# Fitting an antibody to an acidic, partly hydrophobic surface

How can a binder cover aromatic and aliphatic side chains when the acidic groups beside them need water or a polar partner? This is the problem posed by a site of strands and loops on an Imm33-like domain-containing protein from Burkholderia. All structures and binding outcomes here come from computer prediction, with no laboratory measurement.

Target sequence: MVAIAFETLGKYPLHGERVVLSKGEKISWYFFCGGTAEQSRQFKPVHVAHLADVLPEVVRFLKMPPGSGFMIDSAGHEEIWVERDGGIEVMKIER

Starting antibody Fv: VH: QVQLVQSGAEVKKPGSSVKVSCKASGGTSSNRTVHWVRQAPGQGLEWIGRIGTESGKANYNQKFKGRATITADKSTSTAYMELSSLRSEDTAVYYCARGGKLFPLILAYWGQGTLVTVSS VL: QIQLTQSPSSLSASVGDRVTITCSASSSSLLLYWYQQKPGKAPKAWIYYVSNLASGVPSRFSGSGSGTDYTLTISSLQPEDFATYYCQQLSNNQYTFGGGTKVEIK

Structure prediction before any mutation:
Amino acid sequence: MVAIAFETLGKYPLHGERVVLSKGEKISWYFFCGGTAEQSRQFKPVHVAHLADVLPEVVRFLKMPPGSGFMIDSAGHEEIWVERDGGIEVMKIER
Amino acid sequence: QVQLVQSGAEVKKPGSSVKVSCKASGGTSSNRTVHWVRQAPGQGLEWIGRIGTESGKANYNQKFKGRATITADKSTSTAYMELSSLRSEDTAVYYCARGGKLFPLILAYWGQGTLVTVSS
Amino acid sequence: QIQLTQSPSSLSASVGDRVTITCSASSSSLLLYWYQQKPGKAPKAWIYYVSNLASGVPSRFSGSGSGTDYTLTISSLQPEDFATYYCQQLSNNQYTFGGGTKVEIK
């Protein structure tokens, strides 16, 4: 299961963030669009098997560990980071 | 909304230590990373380090390794930065800062700053 | 660790001018942010992930760049844009700020 803020889809940038789970939480991945102004978004659960039908461009990131994230802008520019051992590692930036 | 409230201004002698506190209030504990940044009078921003408040693991700017100690007390939602062997060039405003749950890398929330003055 | 060099260190421009600030990194493979700071205030997040405006930032601001060279541009300078702008990078668990660029309105 992943969380998607459906009302934000179609805006840029497209974000994915894999949060570290707190007690009782079951959803780690959050996908949403737009800038920082819309921080309180309504997320709805989606089964991973249906993710490719809704948001195919994010499927390749699903294996990244908790604390990781990505941003894809309207020009296709990507920023990717991975949390390892309490630190942040920037992944290759491709155009 | 997260608010970060820092301890008050301090005046210290060279060779001593200072410990500045940063208490989070009015928000959730969903983002667990606290950064420390300082700014000497008329100068730019300088990152000191960060701590993961759940893990207790800290990372430091190499310039401050050996002098700075960043700790956290999860029970009181308070982070601390201690700087030892103070010199006059350590006179600065010391800020704590953090990101949000969904934008953890941008420092969106800042404390009010704590002036530390090091003078003889 | 990566060093950031901002240029110019200060500038003075008229209302309506196009202003460009540069930030050069000593190496690539970093995440780059911009902060605005006014005197006596804590910094404000301004541009994240190179080119994305933070909440409340006017559309006259833009960011661009890749690799080692990054810019912040103000398309038509306004009096409220008087501030110091800092670039910041994240790589290899290190956060580094540039030296800042002070923008003054004539």

Residues are numbered sequentially along each chain. Each step is compared with the baseline, the best design so far.

## Heavy-chain K101I and L102R, light-chain Y49F

What happens if CDR-H3's positive charge moves one position and CDR-L2 loses a hydroxyl? Predicted binding is weaker, so the baseline stays.

Heavy-chain Lys101 forms a salt bridge with target Glu25, heavy-chain Leu102 lies against aromatic rings, and light-chain Tyr49 meets target His15, Met71 and Trp81. The mutations may upset this matching, but the variant cannot be placed reliably.

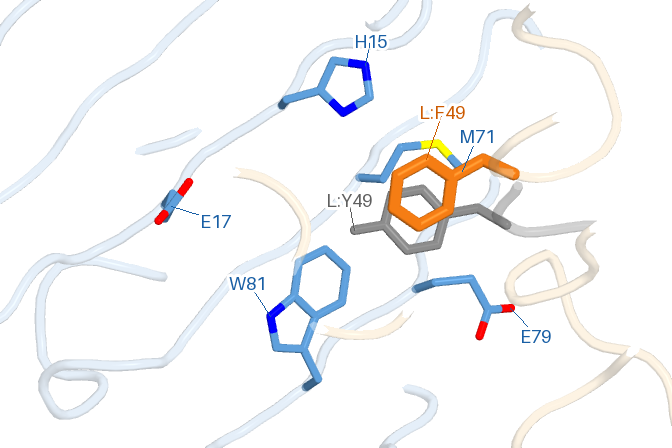
Light-chain Y49F, with the old side chain gray, the new one orange, and target residues including His15, Met71 and Trp81 blue. Dashes in these pictures mark polar contacts in a single prediction; the text counts only contacts that most of the models share.

## Heavy-chain L102F, light-chain Y48G and Y49S

What if CDR-H3 gains a ring while the light chain gives up two? Predicted binding is about the same, and nothing is kept.

Heavy-chain Phe102 retains the aromatic contacts and adds target Glu17. Light-chain Gly48 leaves target Thr36, while light-chain Ser49 trades ring packing for a hydrogen bond to target Glu79. The pose shifts, and gains may offset losses.

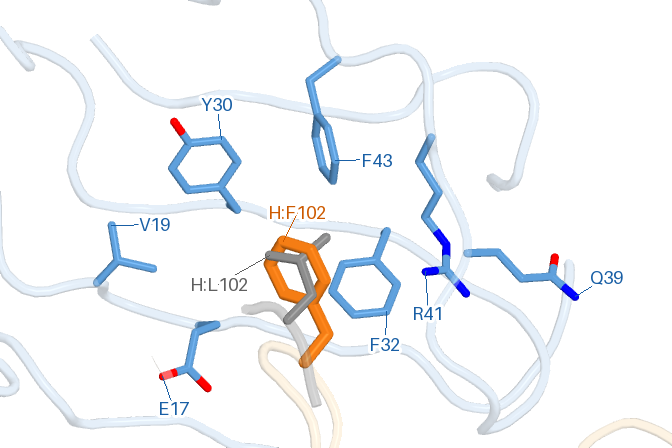
Heavy-chain L102F with target Glu17, Tyr30, Phe32 and Phe43.

## Light-chain S29R, Y48R and N93L

How does an acidic site take two arginines and a CDR-L3 leucine? Predicted binding weakens, leaving the baseline in place.

Originally, light-chain Ser29 has no steady partner, light-chain Tyr48 touches target Thr36, and light-chain Asn93 hydrogen-bonds to the backbone of target Ile88. Leucine's side chain cannot make that bond, though without a dependable pose the cause stays open.

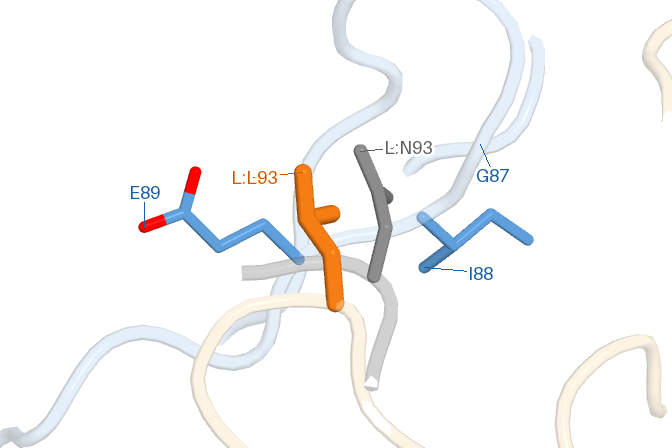
Light-chain N93L with target Gly87, Ile88 and Glu89.

## Heavy-chain L105V, light-chain Y49H and S91L

What comes of shrinking two contact residues and adding a leucine to CDR-L3? Predicted binding hardly changes, so the baseline holds.

Heavy-chain Val105 keeps target Ile88 but loses Trp81. Light-chain His49 has the same packing partners as tyrosine, suggesting that another ring can serve here. Light-chain position 91 makes no lasting contact either way.

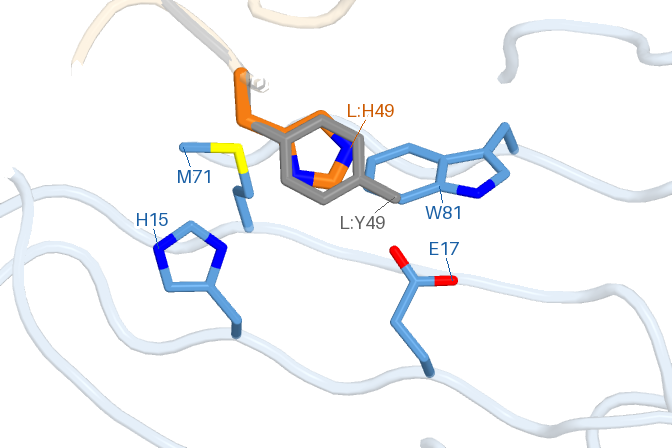
Light-chain Y49H with target His15, Met71 and Trp81, the old binder overlaid on the new pose.

## Light-chain L31N, Y48R and S55T

What follows from an amide in CDR-L1, a framework arginine and a threonine in CDR-L2? Predicted binding is much stronger, and this variant becomes the baseline.

Light-chain Asn31 keeps target Trp81 but gives up Glu79 and Val90. Light-chain Arg48 and Thr55 both leave target Thr36. As the pose shifts, hydrogen bonds appear from heavy-chain Lys101 to the target's Val20 backbone, and from light-chain Ser28 and Ser29 to target Lys92 and Glu79, respectively. This reseating may explain the gain, which cannot be assigned to one mutation.

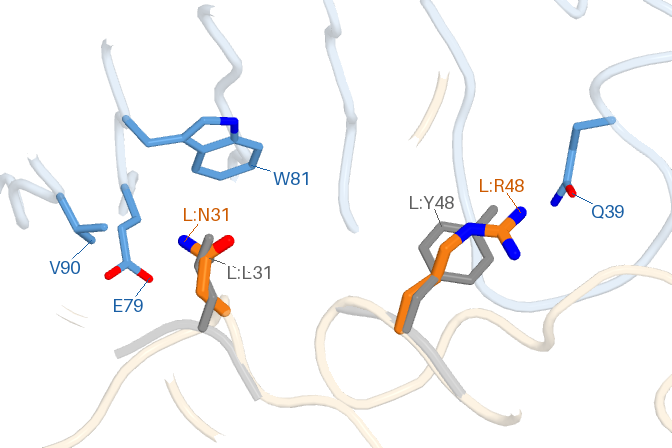
Light-chain L31N and Y48R with target Gln39, Glu79, Trp81 and Val90, the old binder overlaid on the new pose.

## Light-chain N31Y, N52Y and N93T

What if each light-chain CDR loses an asparagine? Predicted binding is far weaker, and the mutations are dropped.

Light-chain Asn31 rests on target Trp81, while light-chain Asn52 and Asn93 hydrogen-bond to the target backbone at Gly34 and Ile88. Bulky tyrosines may crowd this fit, but no trustworthy pose emerges.

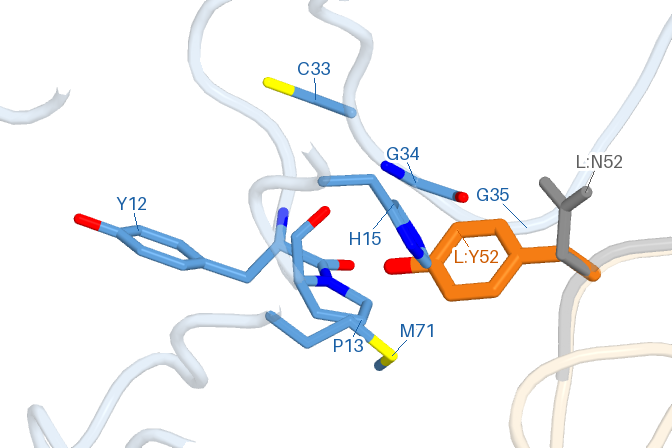
Light-chain N52Y with target His15, Gly34 and Gly35, the variant overlaid on the earlier pose.

## Light-chain N31L, S51T and N52M

How do more hydrophobic side chains fare in CDR-L1 and CDR-L2? Predicted binding stays level, and the baseline remains.

Light-chain Leu31 adds target Val90, and light-chain Thr51 only grazes the surface. Light-chain Met52 exchanges the hydrogen bond to target Gly34 for packing against Phe32, plausibly an even trade.

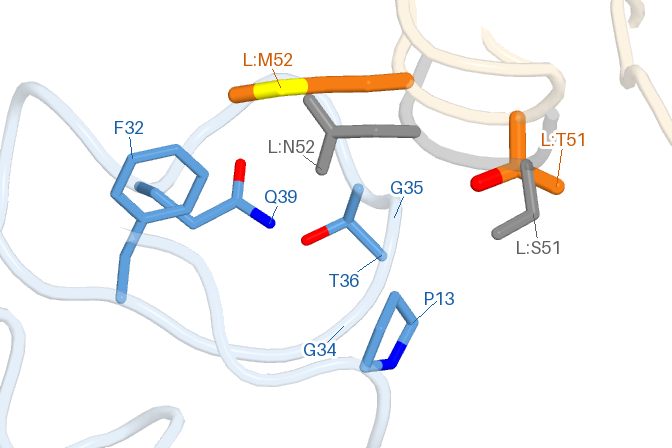
Light-chain N52M and S51T with target Phe32, Gly34 and Gly35.

## Heavy-chain K101G, light-chain Y49R and S51N

What if CDR-H3 loses its lysine while CDR-L2 gains an arginine and an amide? The result is much weaker predicted binding, so nothing carries forward.

Glycine cannot reproduce the bonds from heavy-chain Lys101 to target Val20, Ser22 and Glu25. The well-packed ring of light-chain Tyr49 also goes, whereas light-chain Ser51 has little contact to lose. The first two losses are likelier causes, although the variant's placement is uncertain.

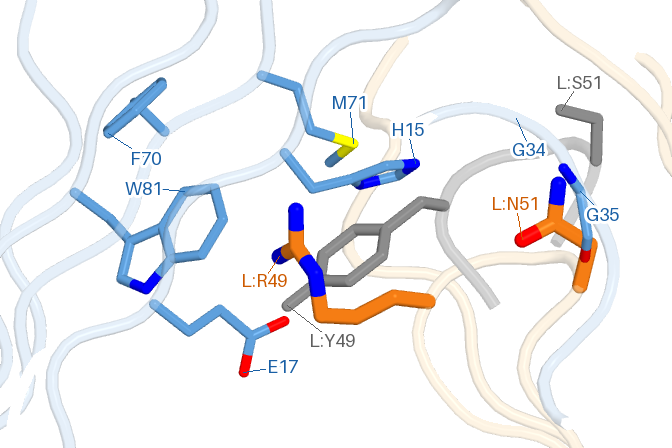
Light-chain Y49R and S51N with target His15, Glu17, Gly35 and Trp81.

## Light-chain N92T

What does swapping an amide for threonine do in CDR-L3? Predicted binding is stronger, and the mutation joins the baseline.

Light-chain Thr92 preserves the hydrogen bond to the target's Val90 backbone and adds packing against Glu89. Having both a hydroxyl and a methyl probably suits this strand. Elsewhere, heavy-chain Arg50 gains a salt bridge with target Glu83, while light-chain Asn52 loses its bond to target Gly34.

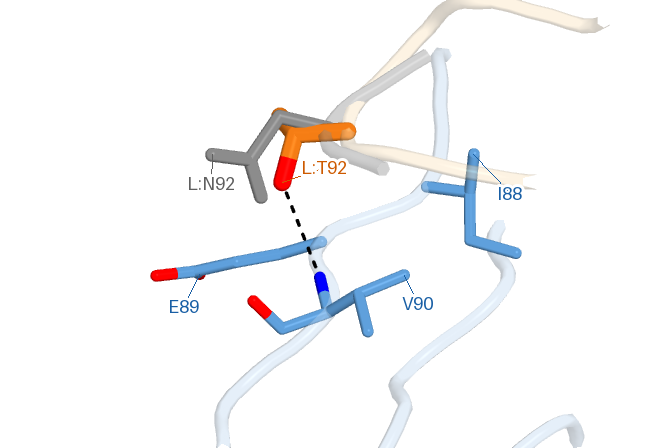
Light-chain N92T with target Ile88, Glu89 and Val90.

## Heavy-chain E54N, N59D and F103W

What if an acid moves within CDR-H2 and the CDR-H3 phenyl ring becomes an indole? Predicted binding weakens sharply, and the baseline stands.

Heavy-chain Asn54 loses target Asp85, heavy-chain Asp59 finds no partner, and heavy-chain Trp103 keeps target Phe32 but loses Glu17. The salt bridge to target Glu83 also disappears. Any of these losses could contribute.

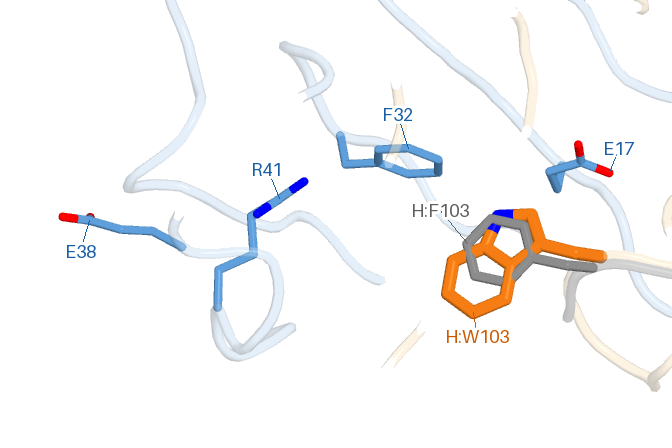
Heavy-chain F103W with target Glu17, Phe32, Glu38 and Arg41.

## Heavy-chain S29L and T33A, light-chain N31L

What is the effect of making both CDR1 loops less polar? Predicted binding is essentially unchanged, so the variant is set aside.

Heavy-chain Leu29 gives up a marginal contact, and heavy-chain Ala33 loses the hydrogen bond to target Glu83. Light-chain Leu31 again reaches target Val90, which may compensate.

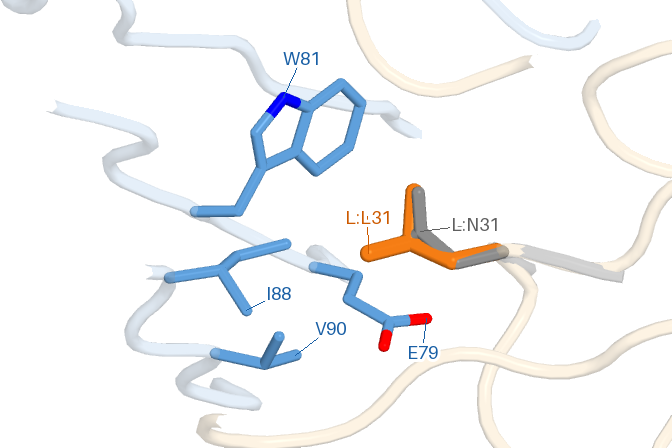
Light-chain N31L with target Trp81 and Val90.

## Heavy-chain N31S, light-chain R48Y and T55S

What if CDR-H1 takes a serine and two light-chain positions regain their starting residues? Predicted binding strengthens, and all three mutations enter the baseline.

Heavy-chain Ser31 hydrogen-bonds to target Glu83, while light-chain Tyr48 lies against target Glu38 and bonds to Arg41. Neither predecessor has a steady contact. Light-chain Ser55 now holds target Glu38 through its own backbone. These gains seem to outweigh losses that include the salt bridge from heavy-chain Arg50.

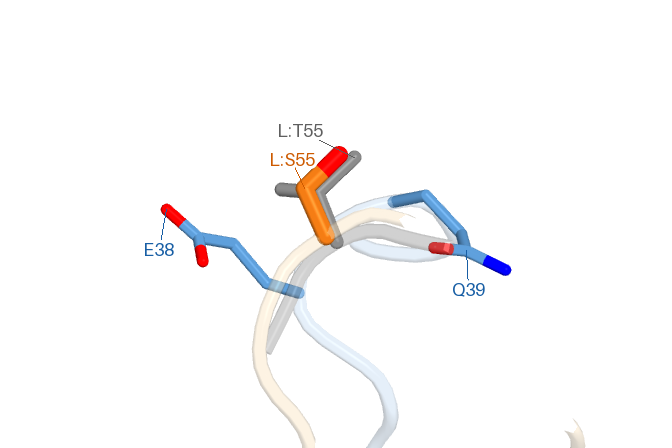
Light-chain T55S with target Glu38 and Gln39.

## Heavy-chain F103G, light-chain L30W and N52R

What happens when bulk moves from CDR-H3 to the light chain? Predicted binding is far weaker, and the baseline is retained.

Heavy-chain Phe103 covers target Glu17, Phe32 and Glu38. Light-chain Leu30 touches target Met71, and light-chain Asn52 now bonds to target His15 and Arg41. The mutations could leave a cavity and cause crowding, but there is no reliable pose to check.

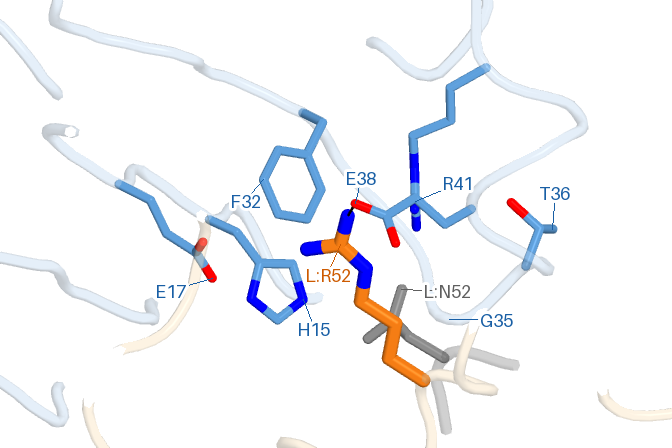
Light-chain N52R with target His15, Phe32 and Arg41.

## Light-chain N31L, N52I and T92D

How do two aliphatic residues and a CDR-L3 acid fare together? They give much weaker predicted binding and are discarded.

Light-chain Leu31 adds target Val90, but light-chain Ile52 loses the hydrogen bonds to target His15 and Arg41. Light-chain Asp92 lets go of target Glu89 and Val90, perhaps repelled by the glutamate. Heavy-chain bonds to target Glu83 and Asp85 are lost too.

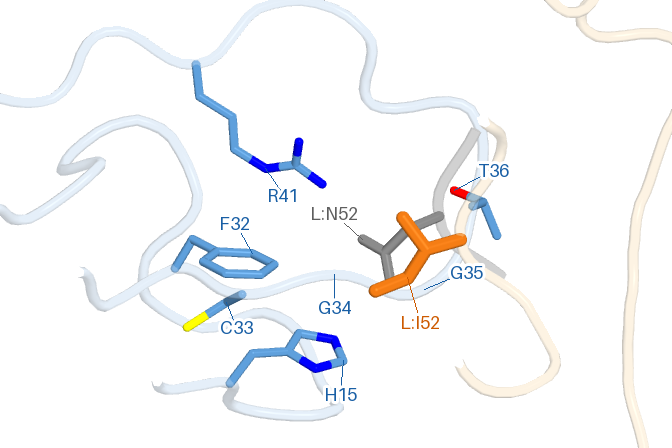
Light-chain N52I with target His15, Phe32 and Arg41.

## Heavy-chain P104K, light-chain A54N and S91Y

What if lysine replaces the CDR-H3 proline and two peripheral residues grow? Predicted binding becomes much weaker, so the baseline stays.

Heavy-chain Lys104 forms a salt bridge with target Glu83, where proline simply packs, but heavy-chain Ser31 and Thr33 lose their bonds to that acid. The lysine may displace its existing partners. Both light-chain positions make little contact before or after.

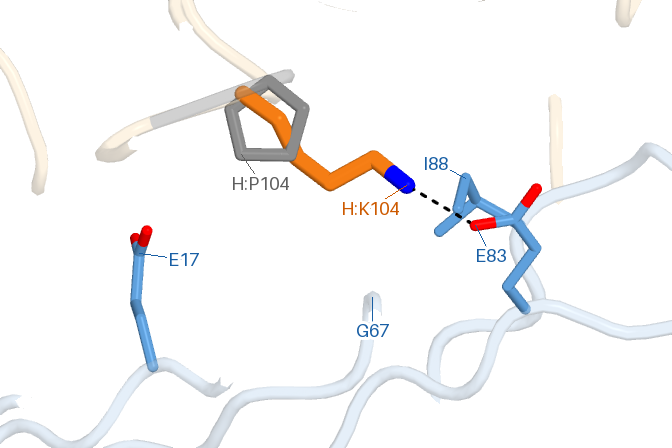
Heavy-chain P104K with target Gly67 and Glu83.

## Heavy-chain P104K, light-chain L53Y and L90F

How does that lysine fare alongside new rings in CDR-L2 and CDR-L3? Predicted binding is again far weaker, and none is kept.

The salt bridge returns, and heavy-chain Ser31 again loses target Glu83. Light-chain Tyr53 gives up target Thr36 and Ala37, although light-chain Phe90 sits more firmly against target Ile88 and Val90. The shared lysine is suspect, but is never tested alone.

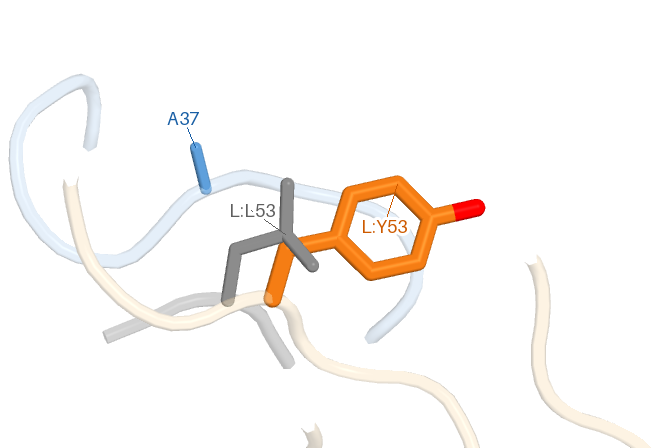
Light-chain L53Y with target Ala37.

## What this target wants from a binder

The best design comes from step 12, with much stronger predicted binding than the start and a confidently modelled interface. Its net mutations are heavy-chain N31S and light-chain L31N and N92T.

Final sequence: VH: QVQLVQSGAEVKKPGSSVKVSCKASGGTSSSRTVHWVRQAPGQGLEWIGRIGTESGKANYNQKFKGRATITADKSTSTAYMELSSLRSEDTAVYYCARGGKLFPLILAYWGQGTLVTVSS VL: QIQLTQSPSSLSASVGDRVTITCSASSSSLNLYWYQQKPGKAPKAWIYYVSNLASGVPSRFSGSGSGTDYTLTISSLQPEDFATYYCQQLSTNQYTFGGGTKVEIK

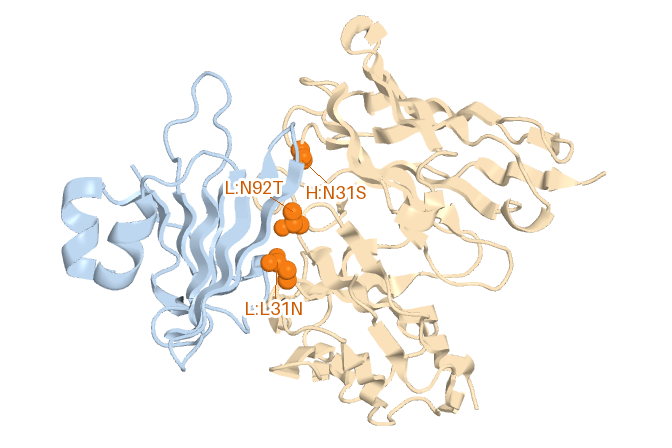
The final complex, with the target pale blue, the binder pale orange, and side chains that differ from the start as orange spheres.

The predictions favor a hydrophobic center. Heavy-chain Leu102, Phe103 and Leu105 cover target Tyr30, Phe32, Trp81 and Ile88, while light-chain Tyr49 meets target His15, Met71 and Trp81. There is some latitude: variants with histidine or serine at light-chain position 49, or leucine at light-chain position 31, can hold level.

Around this center, they favor well-placed polar groups. Heavy-chain Lys101 pairs with target Glu25, the small hydroxyls of heavy-chain Ser31 and Thr33 meet target Glu83, and CDR-H2 holds target Asp85. Light-chain Tyr48 and Asn52 bond to target Arg41, while light-chain Thr92 and Asn93 engage the target backbone at Val90 and Ile88. Only that threonine's benefit is shown in isolation.

The predictions disfavor combinations that remove heavy-chain Lys101 or Phe103, put lysine at heavy-chain position 104, or place tyrosine or arginine at light-chain position 52 or an acid at light-chain position 92. Even on this acidic surface, a new salt bridge is best weighed against the hydrogen bonds it may displace.